Designing a minibinder for an ArsR/SmtB family transcription factor

The binder covers a mostly helical surface of an ArsR/SmtB family transcription factor from Bacillaceae, where a long stretch near the N-terminus lies beside residues near the C-terminus. All structures here are computed, as are the outcomes drawn from them; nothing is measured.

Target sequence: MIEMNKQEQLNVIKKDFIDSQKVLLAIGDETRQAILLVLMETECQTGLRVGEITKQTHLSRPAVSHHLRILREAGIILMRKEGTKNLLHLKRSIMLNIHFYL

The starting design, a helical binder of 88 residues, is the first lead: NEEEDYREIAELLKQFAEAGDRFLKAVKNGASKKERDKRLNEVYEVYMKLRNKLKSIGDVILKAKIMYSISYPALQYQYIAKEVDEKE

Folding the sequences together gives this model.
Amino acid sequence: MIEMNKQEQLNVIKKDFIDSQKVLLAIGDETRQAILLVLMETECQTGLRVGEITKQTHLSRPAVSHHLRILREAGIILMRKEGTKNLLHLKRSIMLNIHFYL
Amino acid sequence: NEEEDYREIAELLKQFAEAGDRFLKAVKNGASKKERDKRLNEVYEVYMKLRNKLKSIGDVILKAKIMYSISYPALQYQYIAKEVDEKE
Repeated sequence: MIEMNKQEQLNVIKKDFIDSQKVLLAIGDETRQAILLVLMETECQTGLRVGEITKQTHLSRPAVSHHLRILREAGIILMRKEGTKNLLHLKRSIMLNIHFYL
Repeated sequence: NEEEDYREIAELLKQFAEAGDRFLKAVKNGASKKERDKRLNEVYEVYMKLRNKLKSIGDVILKAKIMYSISYPALQYQYIAKEVDEKE
């Protein structure tokens, strides 16, 4: 293996640190944790509309939309269109548990 | 499969901790630059194995937790090495 110089190694590690921190910051908020719990209760392919999330979390629609954007930008949730519905769901890989690996 | 990947990751995390310990001991004991560089590269080699294995992990949150937990000390080791190198 060709050894990278220390600066190249540092740059790789810095990027990894920043990228992982972005995901951790997205989930480090109590409101976003509440939204994630609501989505975890749903089958990963079903998803929920924003209005359903607002009802279950007791948050305003603008607040829920703001937090969903942060979660989407971090790659934690996806939006799927089903007819006229925009359904928000956890990315499938997050929904997996040990049972699915068998 | 992902269950087997988790077992490999656990072993690599142990190796990462051991490599980091060897690097820190080399620094504490005043080892040569050649020895410090060797130990730092050993840390980086395990780091890259973890980084590559984590690509197969589908849980984005778990992946981020692990990547943060190894990248933070790896950064510290890199900065320690630079500081010691500059004093010599």

Replacements are always in the binder, and each trial builds on the current lead and is compared with it.

1. What follows from replacing Asp59 with Phe and Gln78 with Leu? Prediction: The variant ranks far worse. In the lead, loop residue Asp59 grazes target Ser93 and Ile94, while Gln78 in helix 3 hydrogen-bonds to target Gln9. Leucine cannot make that bond, but the variant has no reliable placement, so the cause stays unclear.

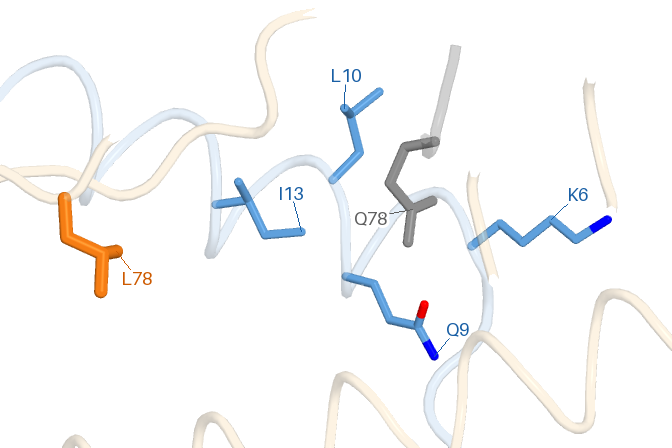
Gln78 to Leu, overlaid on the earlier pose near target Gln9, Leu10 and Ile13, with the old side chain gray, the new orange and target residues blue. These views use one predicted model apiece and draw its polar contacts as dashes; the discussion ignores those that don't recur across predictions.

2. How do Glu45 to Asp and Arg51 to Phe fare in helix 2? Prediction: The ranking holds level, and the lead stays. Phe51 gives up arginine's salt bridge to target Asp16 but still lies against it and Val12, suggesting that contact can substitute for charge. Position 45 contributes little either way.

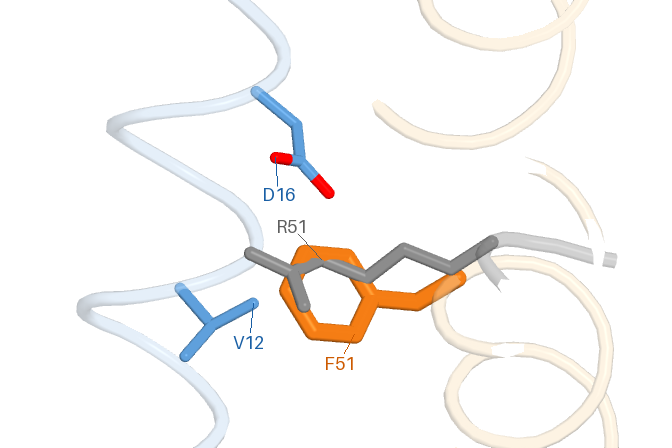
Arg51 to Phe, beside target Val12 and Asp16.

3. What comes of Glu2 to Arg with Asp37 to Ala? Prediction: Computed affinity is essentially unchanged, so neither is kept. Position 2 in helix 1 makes no lasting target contact with either residue. Alanine removes helix 2's salt bridge to target Lys6, which appears dispensable.

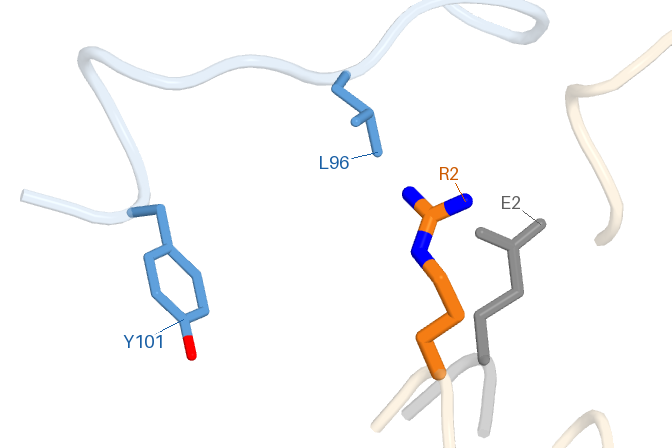
Glu2 to Arg, with target Leu96 and Tyr101.

4. Where do Tyr47 to Arg and Leu75 to Phe leave the design? Prediction: It ranks worse. Arg47 in helix 2 trades tyrosine's hydrogen bond to target Asp16 for a salt bridge. In helix 3, Leu75 nestles against target Ile13, Lys14 and Phe17; phenylalanine reaches Leu10 but loses Ile13 and Phe17. Poorer hydrophobic fit may outweigh the new charge pair.

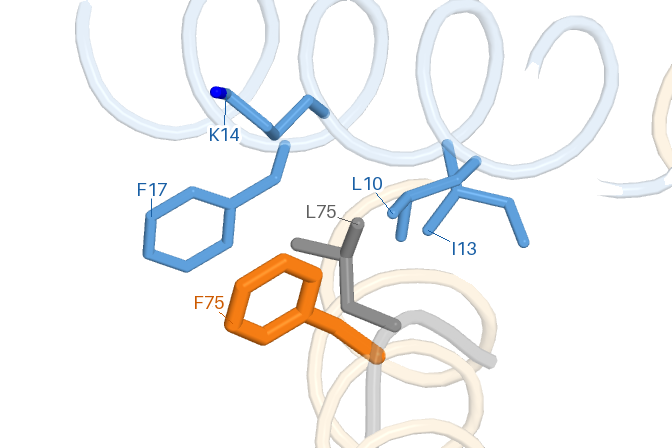
Leu75 to Phe, among target Leu10, Ile13, Lys14 and Phe17.

5. What is the effect of Glu3 to Gln and Val60 to Glu? Prediction: Modelled binding is comparable, and the lead stands. Position 3 stays off the interface. At the start of helix 3, Glu60 exchanges greasy contacts with target Val23 and Ile94 for a salt bridge to Lys91, apparently an even trade.

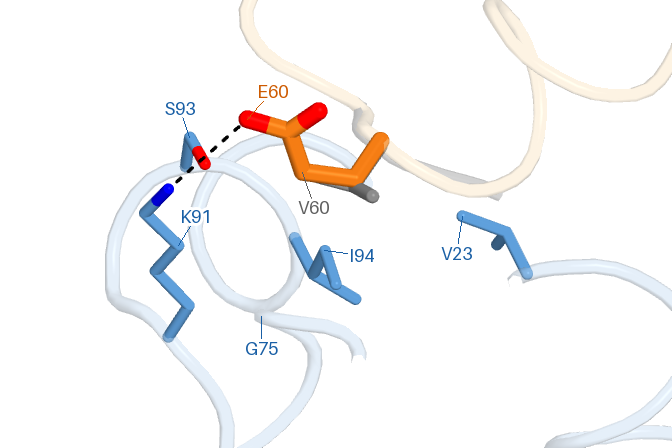
Val60 to Glu, near target Val23, Lys91 and Ile94.

6. How does the design respond to Gly58 to Asp and Lys65 to Arg? Prediction: It ranks better and becomes the current lead. Gly58 offers target Ser93 only a backbone hydrogen bond; aspartate both bonds to it and rests against it. Neighboring Asp59 now engages target Ile94 and Asn97. Arg65 in helix 3 brushes target Phe100 and Tyr101 besides Leu24. A better-seated loop may explain the gain, though neither replacement is tested alone.

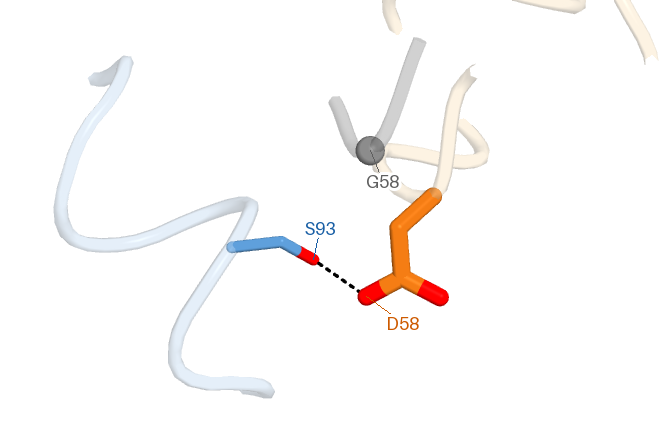
Gly58 to Asp, beside target Ser93.

7. What happens with Asp37 to Tyr and Asp59 to Glu? Prediction: Modelled affinity is far lower. Tyr37 replaces the salt bridge to target Lys6 with a hydrogen bond. Glu59 loses aspartate's hydrogen bonds to target Asn97 and Tyr101, meeting Leu96 instead, and the binder repositions. Since removing the Lys6 bridge is tolerated in trial 3, the longer loop side chain is the likelier cause.

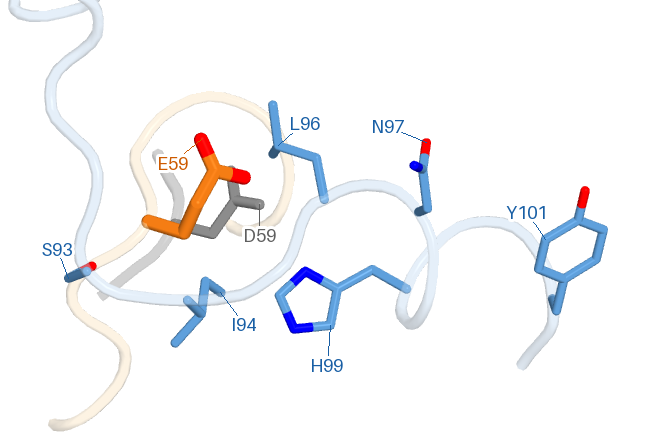
Asp59 to Glu, near target Leu96, Asn97 and Tyr101.

8. How do Tyr47 to Ile and Leu75 to Trp compare with the lead? Prediction: The pair ranks much worse. Both original residues lie against target Ile13. Isoleucine cannot reproduce tyrosine's bond to target Asp16, and tryptophan may crowd leucine's site, but no dependable bound arrangement emerges to check either idea.

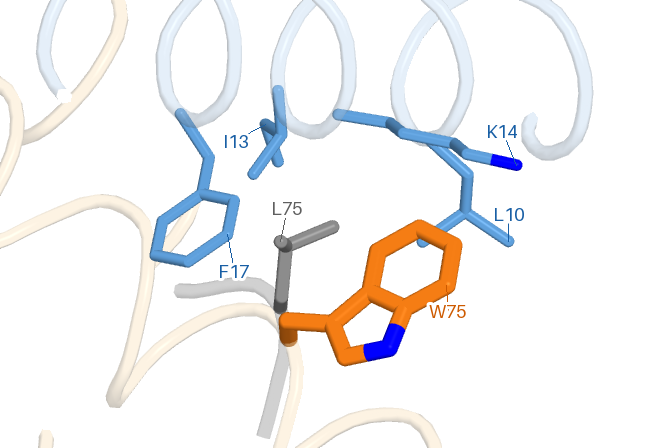
Leu75 to Trp, with target Leu10, Ile13, Lys14 and Phe17.

9. What results from Asp37 to Lys and Asp85 to Ala? Prediction: The ranking scarcely moves, and neither is adopted. The salt bridges from helices 2 and 3 to target Lys6 disappear. Exposed charge pairs compete with water, which may explain their small worth here.

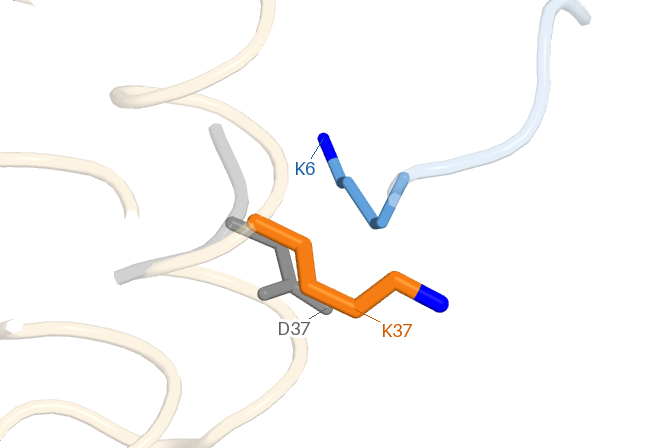
Asp37 to Lys, beside target Lys6.

10. What do Asn41 to Asp and Ser71 to Glu bring? Prediction: Expected affinity is similar, leaving the lead in place. Asp41 in helix 2 gains a salt bridge to target Lys6 and a hydrogen bond to Gln9. Glu71 in helix 3 bonds to target Ser20 but brings its negative charge near Asp16. Attraction and repulsion may cancel.

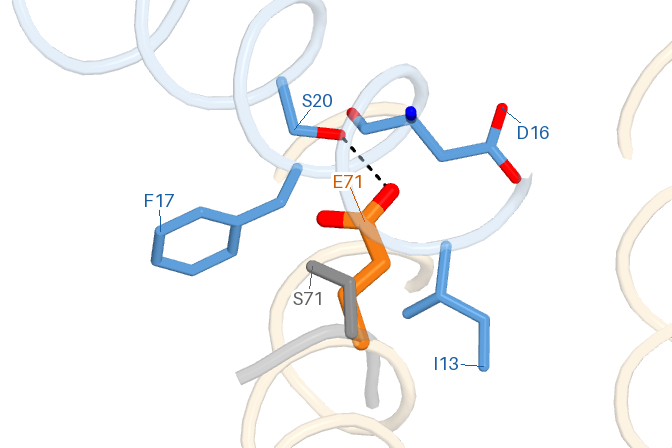
Ser71 to Glu, near target Asp16, Phe17 and Ser20.

11. What is the outcome of Tyr44 to Ile and Met67 to Leu? Prediction: Computed binding is stronger, and this becomes the current lead. Ile44 in helix 2 keeps target Gln9 but releases Met4 and Ile13, while binder Met48 picks up Met4. Leu67 in helix 3 touches target Asp16 and Ser20, as methionine does. Binder Val60 and Arg65 settle against target Ile94 and Tyr101, respectively. Compact side chains may seat the helices better, but the contacts single out neither replacement.

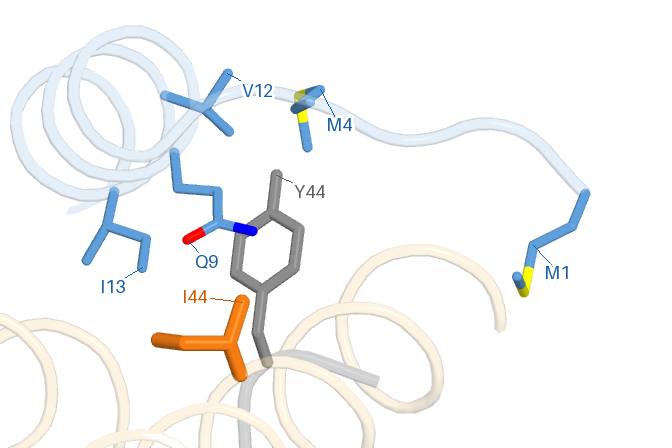
Tyr44 to Ile, near target Met4, Gln9 and Ile13.

12. How does Asp59 to Glu fare alongside Gln78 to Lys? Prediction: Modelled binding is much weaker. Lys78 keeps target Leu10 and adds a hydrogen bond to Gln9. Glu59 again forfeits the bonds to target Asn97 and Tyr101, and binder Val60 and Ile61 leave target Ile94. The repeat suggests that the loop needs aspartate's shorter reach.

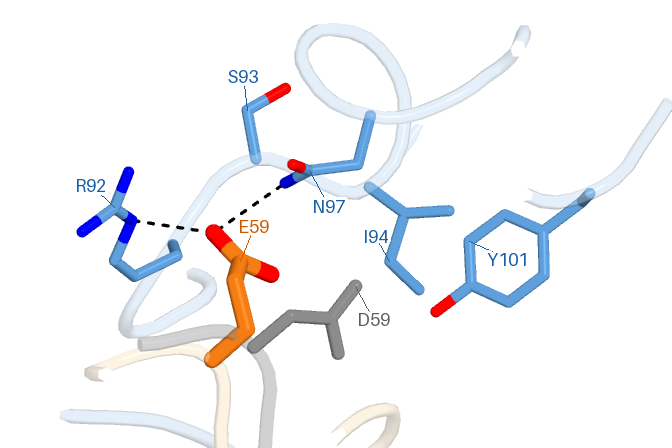
Asp59 to Glu, near target Ile94, Asn97 and Tyr101.

13. What follows from Tyr47 to Phe and Ala64 to Asn? Prediction: The design ranks far worse. Phe47 retains its contacts but lacks the hydroxyl that bonds to target Asp16. In helix 3, Ala64 fits against target Ser20, Val23 and Leu24; the larger, polar asparagine loses Leu24, and the binder sits differently. Either change could be responsible.

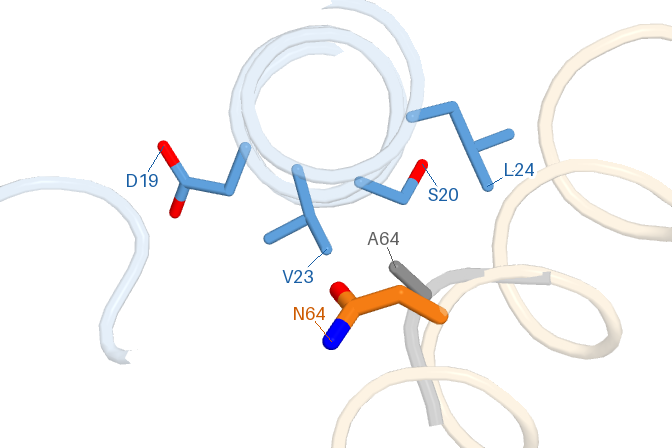
Ala64 to Asn, facing target Ser20, Val23 and Leu24.

14. What comes of Tyr68 to His and Gln78 to Tyr in helix 3? Prediction: The variant ranks level with the lead, which stays. Histidine's smaller ring still covers target Phe17, Gln21 and Leu24, although the backbone bond to Ser20 goes. Tyr78 adds contact with target Ile13 and a hydrogen bond to Gln9. Both positions seem to allow some variety.

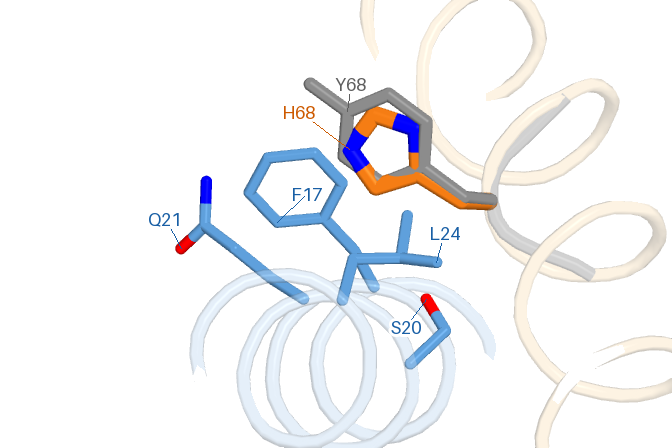
Tyr68 to His, against target Phe17, Gln21 and Leu24.

15. How do Leu67 to Glu and Ala74 to Ser affect the design? Prediction: Expected affinity is lower. Glu67 largely withdraws from target Asp16 and Ser20, plausibly repelled by the aspartate. Ser74, further along helix 3, retains alanine's contact with target Ile13, so position 67 is the likelier cause.

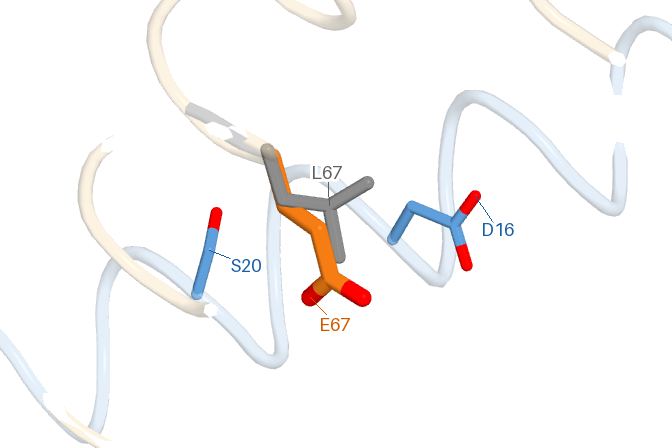
Leu67 to Glu, beside target Asp16 and Ser20.

16. What happens with Tyr72 to Asp and Ala74 to Thr? Prediction: Modelled binding hardly changes, and the lead remains. Asp72 in helix 3 still touches target Phe17, and Thr74 still touches Ile13. Position 72 apparently needs no ring, and position 74 accepts a small polar residue.

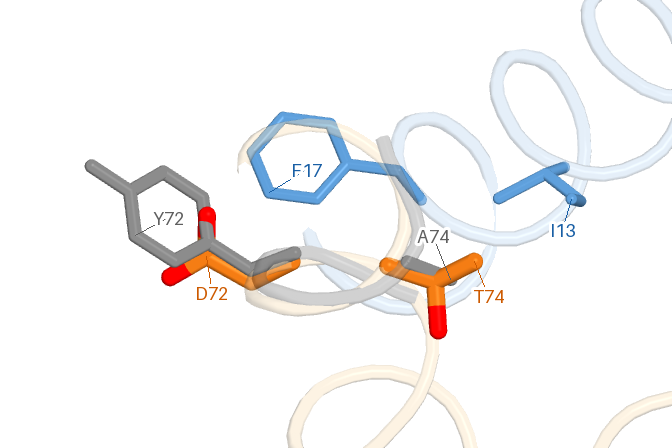
Tyr72 to Asp and Ala74 to Thr, with target Ile13 and Phe17.

17. Where do Arg51 to Leu and Leu75 to Val leave the design? Prediction: It ranks much worse. Leu51 loses target Val12 and the salt bridge to Asp16, which it now only skims. The shorter Val75 reaches target Leu10 but loses Phe17. Because Phe51 does without the bridge in trial 2, lost side-chain contact at either position is the more plausible explanation.

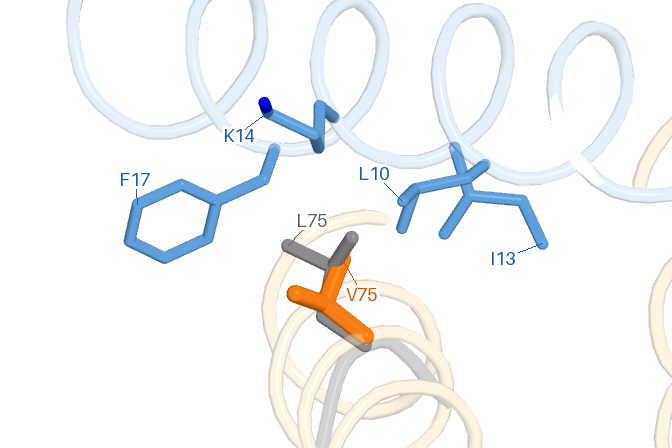
Leu75 to Val, among target Leu10, Ile13, Lys14 and Phe17.

The best design overall comes from trial 11 and ranks far better than the start, with a confidently predicted interface. It carries Tyr44 to Ile, Gly58 to Asp, Lys65 to Arg and Met67 to Leu.

Final sequence: NEEEDYREIAELLKQFAEAGDRFLKAVKNGASKKERDKRLNEVIEVYMKLRNKLKSIDDVILKARILYSISYPALQYQYIAKEVDEKE

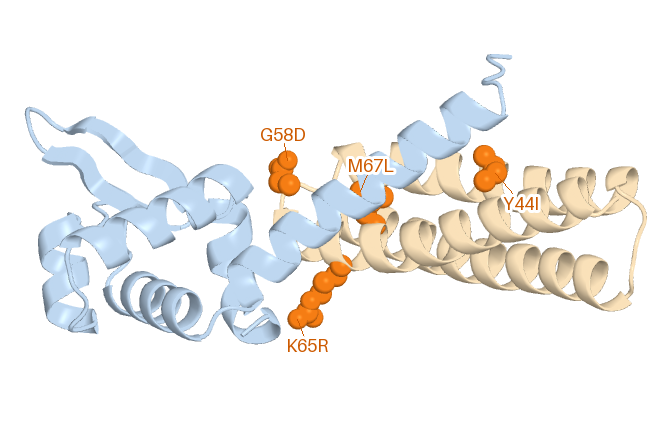
The whole final complex, with the target pale blue, the binder pale orange and side chains that differ from the start as orange spheres.

What does this target want from a binder? With the caution that every replacement is tested in a pair, the predictions favor a close fit along the target helix from Ile13 to Leu24. That means binder Leu75 against Ile13 and Phe17, a small Ala64 against Val23 and Leu24, and an uncharged Leu67 by Asp16. They also favor Tyr47 hydrogen-bonding to target Asp16 and a large side chain at 51 covering Val12. In the loop, they favor Asp59 bonding to target Asn97 and Tyr101. Asp58 with Arg65, and Ile44 with Leu67, are favored as pairs.

Salt bridges to target Lys6 appear optional, and binder positions 68, 72, 74 and 78 tolerate some change. The predictions argue against lengthening Asp59, resizing Leu75, enlarging Ala64, replacing Tyr47 or placing an acid at position 67.